# An antibody Fv against a phage gp6-like connector protein

The target was the phage gp6-like head-tail connector protein from Lactobacillaceae: MTVTVEQVQTELHIDGEEEILQSLITEGQDYIRSAVDYNISIEDYEKYPLFDRAVKTYVSSYYYDRSTGVGTSKGLAMMINHLRGRMWQFADNAKPGGDNDGQN

The starting Fv, with heavy chain (HC) and light chain (LC) each numbered sequentially: VH: QVQLVQSGAEVKKPGASVKVSCKAFGYTFTDHYMHWVRQAPGQGLEWVGWIEPEDGLTNYAQKFQGRVTMTRDTSISTAYMELSRLRSDDTAVYYCARELDDKSAFDIWGQGTMVTVSS VL: DIQMTQSPSSVSASVGDRVTIACRASESLDYGLNWYQQRPGKAPQLLIYATDDLHSGVPSRFSGSGSGTDFTLTINSLQPEDFATYYCQQGYSLPYTFGGGTKLEIK

This is the structural model for those sequences.
């Protein structure tokens, strides 16, 4: 599932501003991926609703309070910490065979 | 009432295996990661690993990799930890612990299972 | 692995005292620092998660603070039930790790 400008407009009650919102969505995706593991594909991140929630949290924070950022960092940081524990399984996609799985 | 109830104490010889169970009550078992943490007598806490009950995905601390296996049976809301090739320094209380909603913190703990490894 | 250092290892105090316990991480944790209480013979119990969020049912005399690598648990006006061992735990990255514990004893 991909975060869209329309979803953000609906949740934040914003009319227009498509270019700014799209820029913040892209920035948020890059920020979260860089904080977890940028080499894992966006498609793998988007399998998890928590990633989409983290992106929307980023957009909300930076749309309303770009100058500080402090008010959103704890909630977003906790989502990123959880994603960091979850996404390790996709780091093995760079290994031959892709069979290093903690399954069982 | 939310709780985790673990299987009883075990006494094992070096080289054996032990399997500890952890049954969940009062919440949706598949909604929370299950962690295992151990505590040697008179010592602190050591994280062993976690399992995601819905899909069975696991992650183990490196020192246990190759010796620990975490599994679950969602039909009876029960998680399991098996530790093989036991040695005396595996003597500890083993806890299962539920993760608080995406916080990487452990809000509900089982009562603990003492595993004693001696010759 | 992120190393967690607690200090002091033990402290003696009286009912009504204020106690602080320090926890230092070898790397920045952002807000990923949790606190637990363990009474003798019992499982640990969560006190505080995400640095300063009080877990449900925990008395308001407990508080957490800190940032980066340095964190503090504060207990105001100690009660008899607060004499226990306290652990910090980082939830920032795997493997999750705990501090060595601080034993709070009655003076």
């Amino acid at each position: 599932m991909t975060v869209t400008v329309e979803q953000v407009q609906t949740e934040l009650h914003i009319d227009g501003e498509e270019e700014i919102l799209q820029s913040l969505i892209t920035e948020g995706q890059d920020y979260i991926r860089s904080a977890v593991d940028y080499n894992i594909s966006i498609e793998d991140y988007e399998k998890y609703p928590l990633f989409d929630r983290a992106v929307k949290t980023y957009v909300s924070s930076y749309y309303y309070d770009r100058s500080t950022g402090v008010g959103t960092s704890k909630g977003l940081a906790m989502m990123i910490n959880h994603l960091r524990g979850r996404m390790w399984q996709f780091a093995d996609n760079a290994k031959p065979g892709g069979d290093n799985d903690g399954q069982n | 009432q939310v709780q985790l109830v673990q299987s009883g104490a075990e006494v094992k010889k070096p080289g054996a295996s032990v399997k500890v169970s952890c049954k969940a009550f009062g919440y949706t078992f598949t909604d929370h990661y299950m962690h295992w943490v151990r505590q040697a007598p008179g010592q602190g806490l050591e994280w062993v690993g976690w399992i995601e009950p819905e899909d069975g995905l696991t992650n183990y601390a490196q020192k246990f990799q190759g010796r620990v296996t975490m599994t679950r049976d969602t039909s009876i809301s029960t998680a399991y930890m098996e530790l093989s090739r036991l040695r005396s320094d595996d003597t500890a209380v083993y806890y299962c612990a539920r993760e608080l909603d995406d916080k990487s913190a452990f809000d509900i703990w089982g009562q603990g299972t003492m595993v004693t490894v001696s010759s | 692995d992120i190393q967690m250092t607690q200090s002091p290892s033990s402290v003696s105090a009286s009912v009504g005292d204020r106690v602080t316990i320090a926890c230092r991480a070898s790397e920045s944790l952002d807000y990923g620092l949790n606190w637990y209480q363990q009474r003798p013979g019992k499982a640990p119990q969560l006190l505080i998660y995400a640095t300063d969020d009080l877990h449900s049912g925990v008395p308001s005399r407990f508080s957490g603070s800190g940032s980066g690598t340095d964190f503090t648990l504060t207990i105001n006006s100690l009660q008899p039930e607060d004499f226990a061992t306290y652990y910090c735990q980082q939830g920032y990255s795997l493997p999750y790790t705990f501090g060595g514990g601080t034993k709070l004893e009655i003076k």

All structures and binding effects described here were computed, not measured.

## Variant 1

The first variant, HC E52D+L57E+K103T, was predicted to bind about as tightly as the starting design, which remained the running best. In HC CDR2, D52 kept the salt bridge to target R86. Where leucine had simply rested against target Q89, HC E57 hydrogen-bonded to it and also paired with target R86. In CDR3, however, HC T103 gave up most of the lysine's contact with target M78. The pose shifted, and the gains and losses may have cancelled.

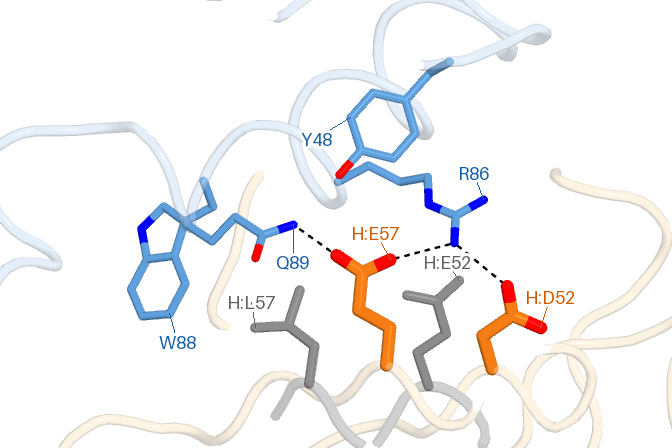
HC L57E and E52D near target R86, W88 and Q89, with old side chains gray, new ones orange and target residues blue. Dashes in these pictures mark polar contacts in a single prediction; the text counts only contacts that most of the models share.

## Variant 2

When the Fv carried HC E52S+K103L + LC G32Q, it was predicted to bind far less strongly, and no reliable complex emerged. Serine removed an acidic partner of target R86, leucine replaced the lysine lying against target M78, and glutamine added bulk where LC G32 had grazed target M78 and N81. Lost charge and crowding were both plausible causes, but could not be separated.

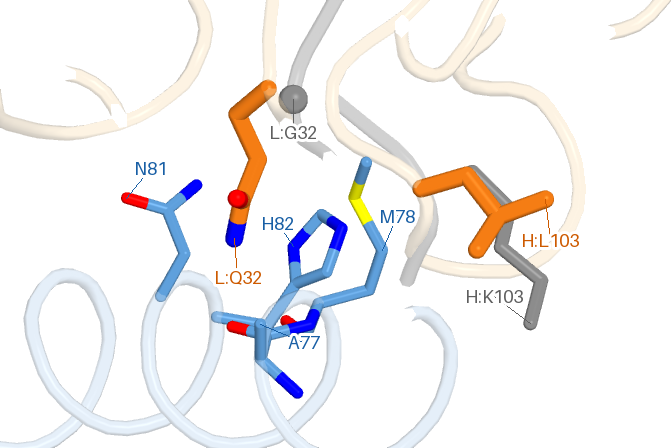
LC G32Q and HC K103L beside target A77, M78, N81 and H82.

## Variant 3

Under HC N59Q+D102Q + LC Y92W, predicted affinity went down sharply. HC N59 had lain against target W88, HC D102 had hydrogen-bonded to target H82, and LC Y92 had held target R84 through packing and a backbone hydrogen bond. Every replacement was larger and might have strained the fit, but without a dependable pose none could be singled out.

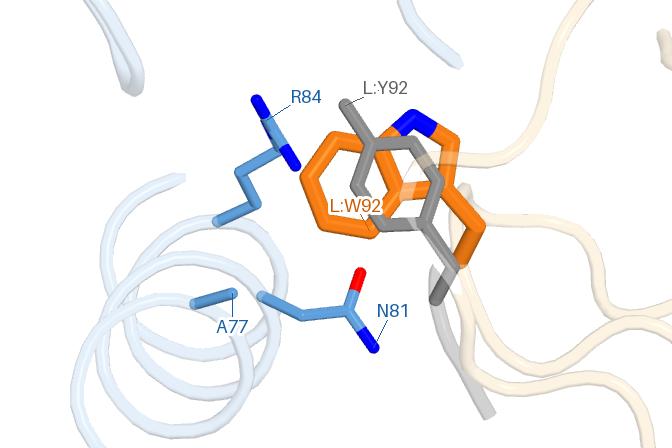
LC Y92W with target A77, N81 and R84.

## Variant 4

With HC G56S, computed affinity stayed about where it was, and the substitution was not kept. This CDR2 glycine had only brushed Q103 and N104 at the target's C terminus, and serine found no lasting partner. Although the pose moved, there seemed little to gain or lose here.

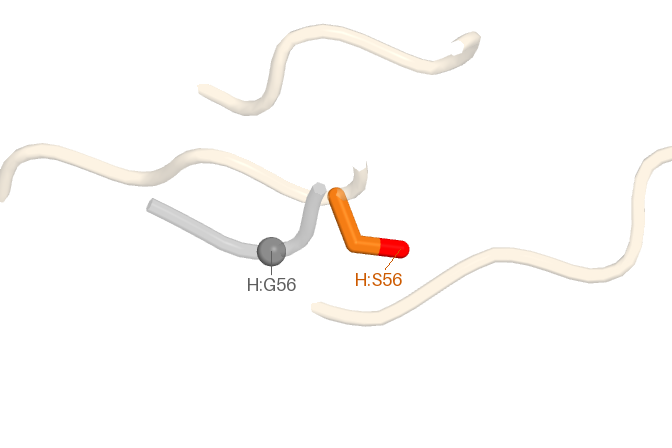
HC G56S, with no target residue close enough to draw.

## Variant 5

HC E52D, evaluated alone, gave a tighter predicted binder and became the running best. The salt bridge to target R86 survived on a side chain one methylene shorter. HC W50 and L57 now closed against that arginine, and HC N59 gained a hydrogen bond to the backbone of target G85. The shorter acid probably let CDR2 settle more snugly, a benefit that the accompanying substitutions in variant 1 had apparently offset.

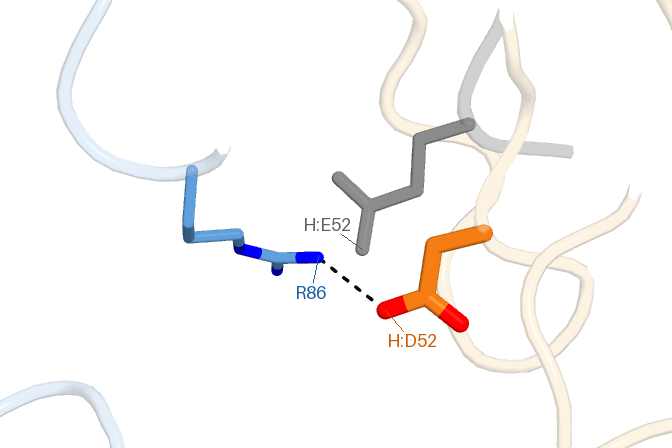
HC E52D beside target R86.

## Variant 6

Once given HC D55W+T58Y+D102N, the Fv was expected to bind much less strongly than the running best, and it could not be placed with confidence. HC D55W removed a salt bridge to target R86, while HC T58Y put a large ring near target Q103 and N104. HC D102N neutralized a residue that had contacted target L50 and H82. The lost bridge was a reasonable suspect, though not isolated here.

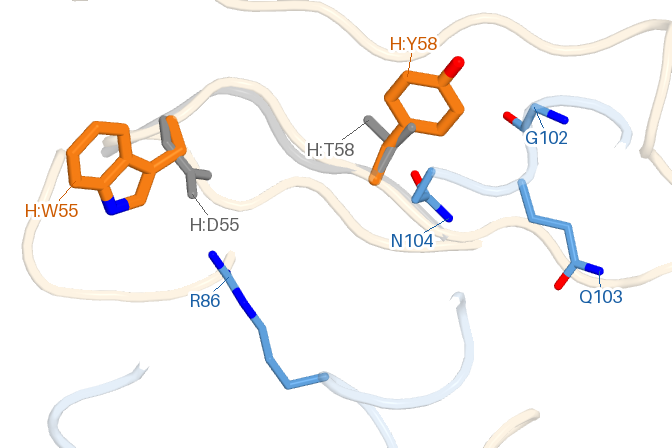
HC T58Y and D55W, laid onto the earlier design's pose, near target R86, Q103 and N104.

## Variant 7

Under LC A50Y, modelled affinity dropped steeply. The alanine in LC CDR2 had fitted against target K74 and M78, with a backbone hydrogen bond to the lysine. A tyrosine ring may have been hard to accommodate among the surrounding loops as they then stood, but there was no trustworthy pose to confirm that.

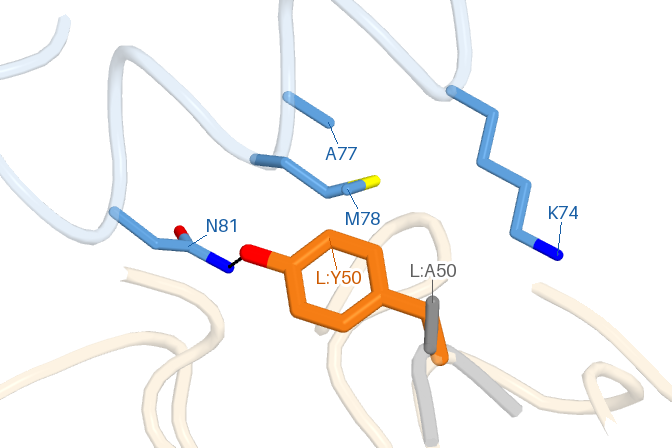
LC A50Y among target K74, A77, M78 and N81.

## Variant 8

With HC W50S+K103L, predicted affinity fell. HC L103 still lay against target M78, as the lysine had, whereas HC S50 could not replace the tryptophan's contact with target R86. The hydrogen bond from HC N59 to target G85 also disappeared. An indole offers arginine a broad surface to rest on, so its removal was the likelier cause, although the leucine may have contributed.

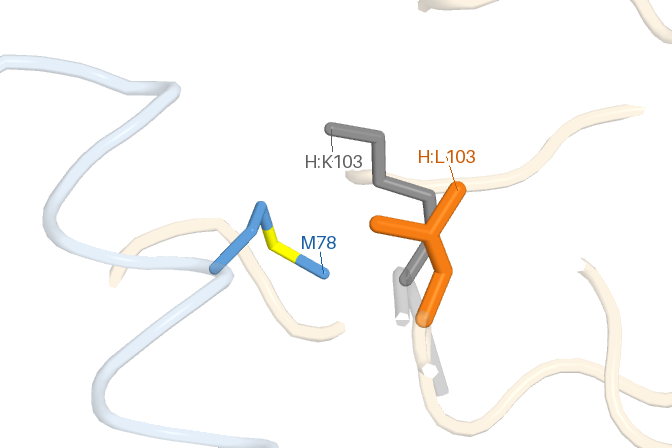
HC K103L next to target M78.

## Variant 9

The substitution here was LC L94E, and the result was a looser predicted binder than the running best. This CDR3 leucine had covered target G85 and W88. Glutamate reached only the glycine, and HC N59 lost its hydrogen bond to that residue's backbone. A carboxylate, which is costly to remove from water, probably suited this nonpolar patch poorly.

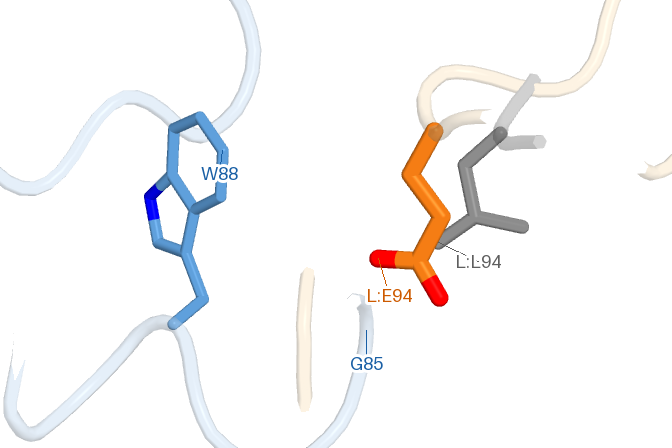
LC L94E with target G85 and W88.

## Variant 10

When HC D55Q was introduced, the Fv was predicted to bind less strongly. The neutral amide gave up the salt bridge to target R86 and merely skimmed target Q103. As the pose shifted, HC D52 and W50 also let go of the arginine, and HC Y33 moved its packing from target H82 to R86. The charge on HC D55 thus appeared to organize the whole cluster.

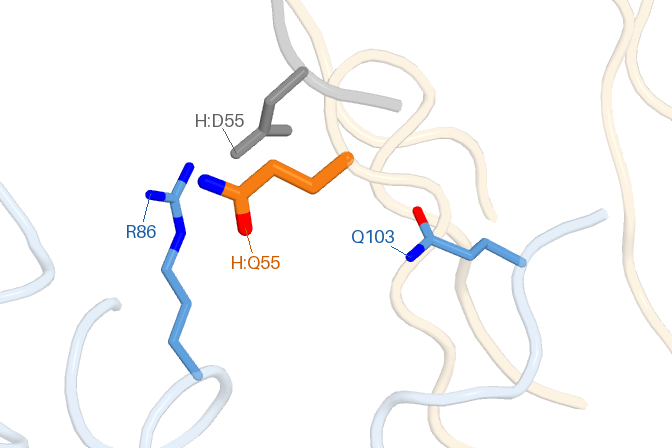
HC D55Q near target R86 and Q103.

## Variant 11

Under LC L29Q, computed affinity went down a long way, and no convincing pose remained. The leucine had made only glancing contact with target N81, too little to explain the loss. This position often points inward to support LC CDR1, so a polar replacement may have unsettled the loop.

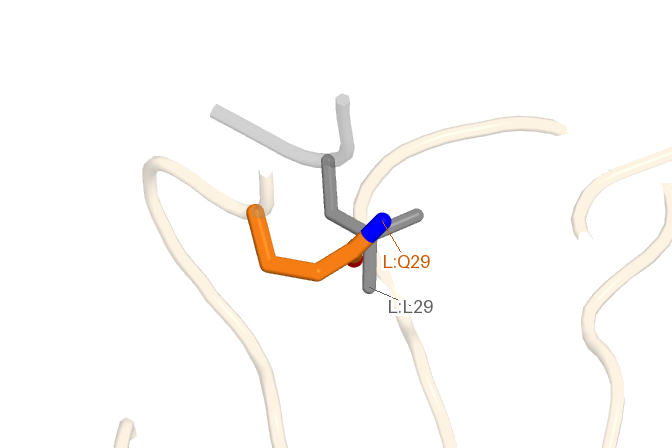
LC L29Q, with no target residue within drawing distance.

## Variant 12

With HC D102Y, predicted affinity rose, giving a new running best that also retained HC E52D. The CDR3 aspartate had touched target L50 and H82 and hydrogen-bonded to the histidine. Tyrosine gave up that bond but spread across target L50, M78, M79 and H82. This largely hydrophobic surface seemed better matched by an aromatic ring than by a small charged group.

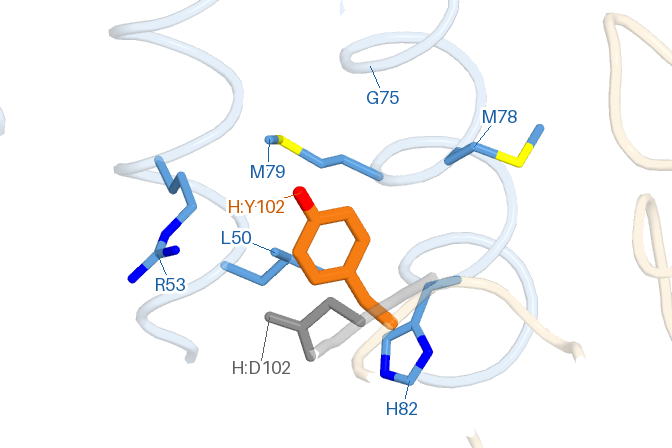
HC D102Y among target L50, M78, M79 and H82.

## Variant 13

The combination HC L57V+S104T + LC A50Y produced a tighter predicted binder, and all three substitutions were carried forward. HC V57 stayed against target R86 but left Q89. HC T104, with its extra methyl group, nestled against target N81 and H82, where serine had scarcely reached the histidine. LC Y50 preserved the alanine's contacts with target K74 and M78 and added a hydrogen bond to target N81. Nearby, HC Y102 gained a backbone hydrogen bond to target H82, and the framework residue LC Y49 met target M78.

LC A50Y had been strongly disfavored in variant 7, so its effect apparently depended on context. HC Y102 or the accompanying substitutions may have helped seat the ring, but no single change could take the credit.

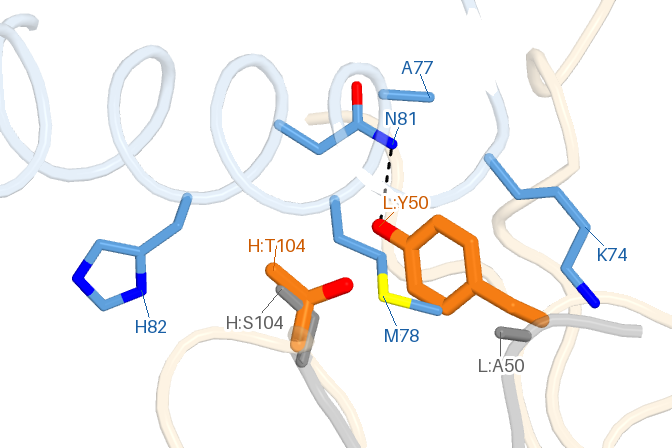
LC A50Y and HC S104T with target K74, M78, N81 and H82.

## Variant 14

Carrying HC E99T + LC Y31W, the Fv was expected to bind less strongly. Threonine lost the hydrogen bond from HC E99 in CDR3 to target H82, while LC W31 leaned on target K74 much as the tyrosine had. HC Y33 picked up contact with target R86, evidently without compensating. The missing hydrogen bond was the more obvious explanation, though the two substitutions were not separated.

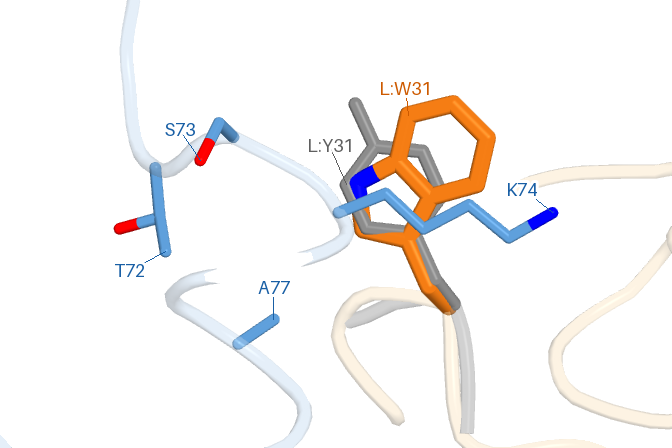
LC Y31W near target T72, S73, K74 and A77.

## Variant 15

Under HC A105V + LC T51V, modelled affinity went up, and this became the running best. Neither position, in HC CDR3 and LC CDR2 respectively, made persistent contact with the target before or after, so direct contacts did not explain the gain. The pose shifted, and one or both valines may have adjusted the packing behind the binding loops.

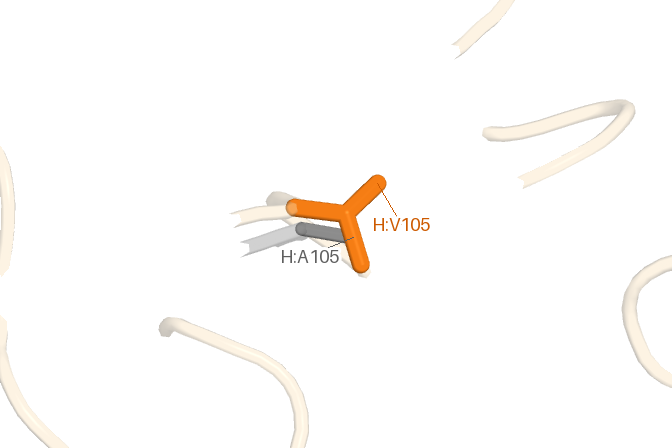
HC A105V, with no target residue near enough to show.

## Variant 16

With LC L29V, predicted affinity fell. The faint contact with target N81 vanished and the pose moved. LC Y50 gained contact with target A77, but LC Y31 left target K74, and the hydrogen bonds from HC N59 to target G85 and from HC Y102 to target H82 were lost. Together with variant 11, this suggested a structural role that needed leucine's shape as well as its hydrophobicity.

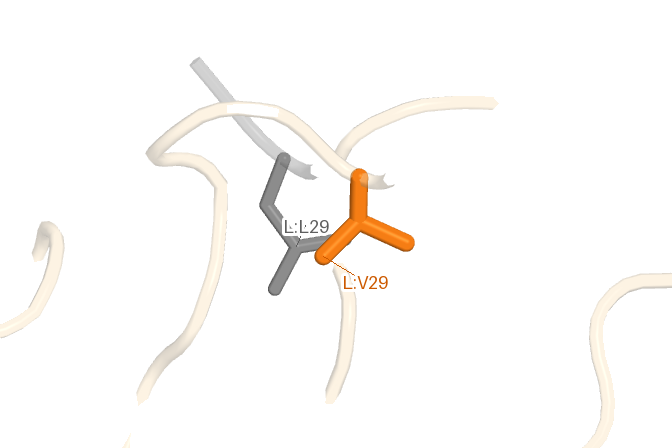
LC L29V, with no target residue close enough to include.

## Variant 17

LC Y96R gave a binder predicted to be about as tight as the running best, and was not adopted. Tyrosine and arginine alike only grazed target N81 from this CDR3 position, which may explain the tolerance. HC N59 lost its hydrogen bond to target G85, suggesting that this bond alone had not decided the earlier outcomes.

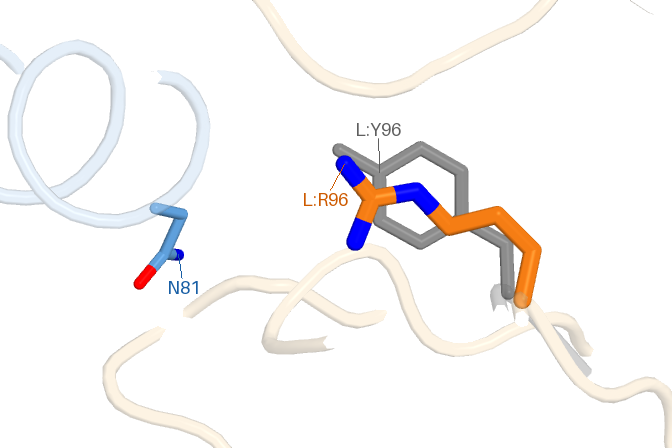
LC Y96R beside target N81.

## Variant 18

When the Fv was given LC Y31L, it was predicted to bind less strongly. The CDR1 tyrosine had lain against target K74, which leucine hardly reached, and HC Y102 lost its backbone hydrogen bond to target H82. Since tryptophan had preserved the lysine contact in variant 14, an aromatic ring probably supplied the necessary reach and surface.

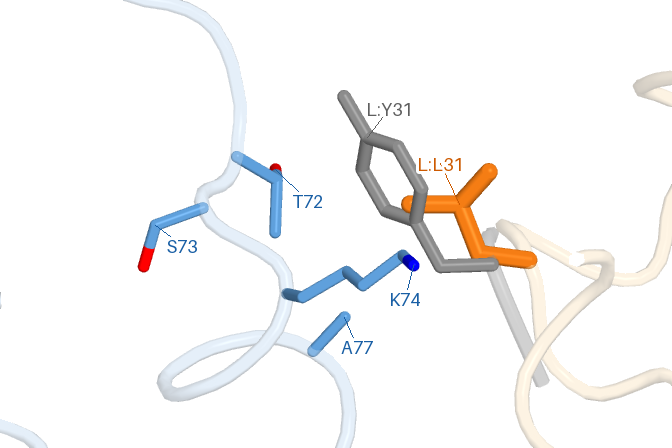
LC Y31L near target T72, S73, K74 and A77.

## The final design

Variant 15 was the overall best and was predicted to bind far more tightly than the start. It carried HC E52D+L57V+D102Y+S104T+A105V and LC A50Y+T51V, and its interface was modelled with confidence.

Its sequence was: VH: QVQLVQSGAEVKKPGASVKVSCKAFGYTFTDHYMHWVRQAPGQGLEWVGWIDPEDGVTNYAQKFQGRVTMTRDTSISTAYMELSRLRSDDTAVYYCARELDYKTVFDIWGQGTMVTVSS VL: DIQMTQSPSSVSASVGDRVTIACRASESLDYGLNWYQQRPGKAPQLLIYYVDDLHSGVPSRFSGSGSGTDFTLTINSLQPEDFATYYCQQGYSLPYTFGGGTKLEIK

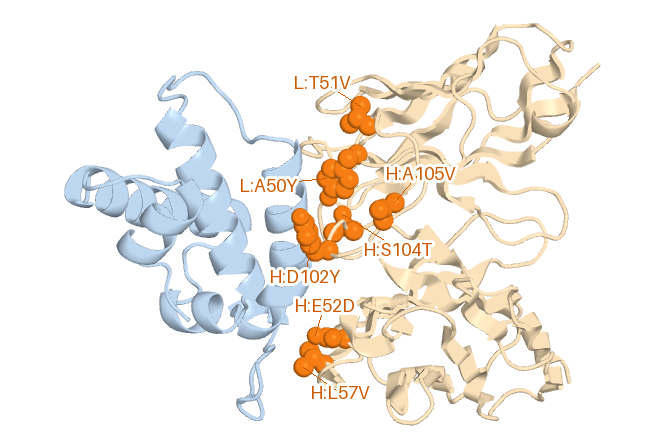
The final complex, with the target pale blue, the binder pale orange and side chains that differ from the start as orange spheres.

## What this target wanted from a binder

The predictions favored a binder that followed the target's helical stretch from K74 to W88, with acidic residues toward both ends. Target R86 was best served by aspartates at HC 52 and 55, with HC W50 and V57 packed around it. Target K74 paired with LC D52 and D53 and lay against the rings of LC Y31 and Y50.

Between them, the predictions favored an aromatic at HC 102 over target L50, M78, M79 and H82, with HC E99 and Y33 as hydrogen-bond partners for the histidine. HC K103 and LC Y49 helped cover target M78, while HC T104 and LC Y50 met target N81. LC Y92 held target R84, and HC N59 and a nonpolar LC L94 covered the patch at target G85 and W88.

The predictions argued against neutralizing HC D55, putting an acid at LC 94, trading the LC Y31 ring for leucine or replacing LC L29. Less certainly, they disfavored shrinking HC W50 or E99. They also favored the pair of valines at HC 105 and LC 51, away from direct contact, and accepted tyrosine at LC 50 only once the heavy-chain loops had changed further.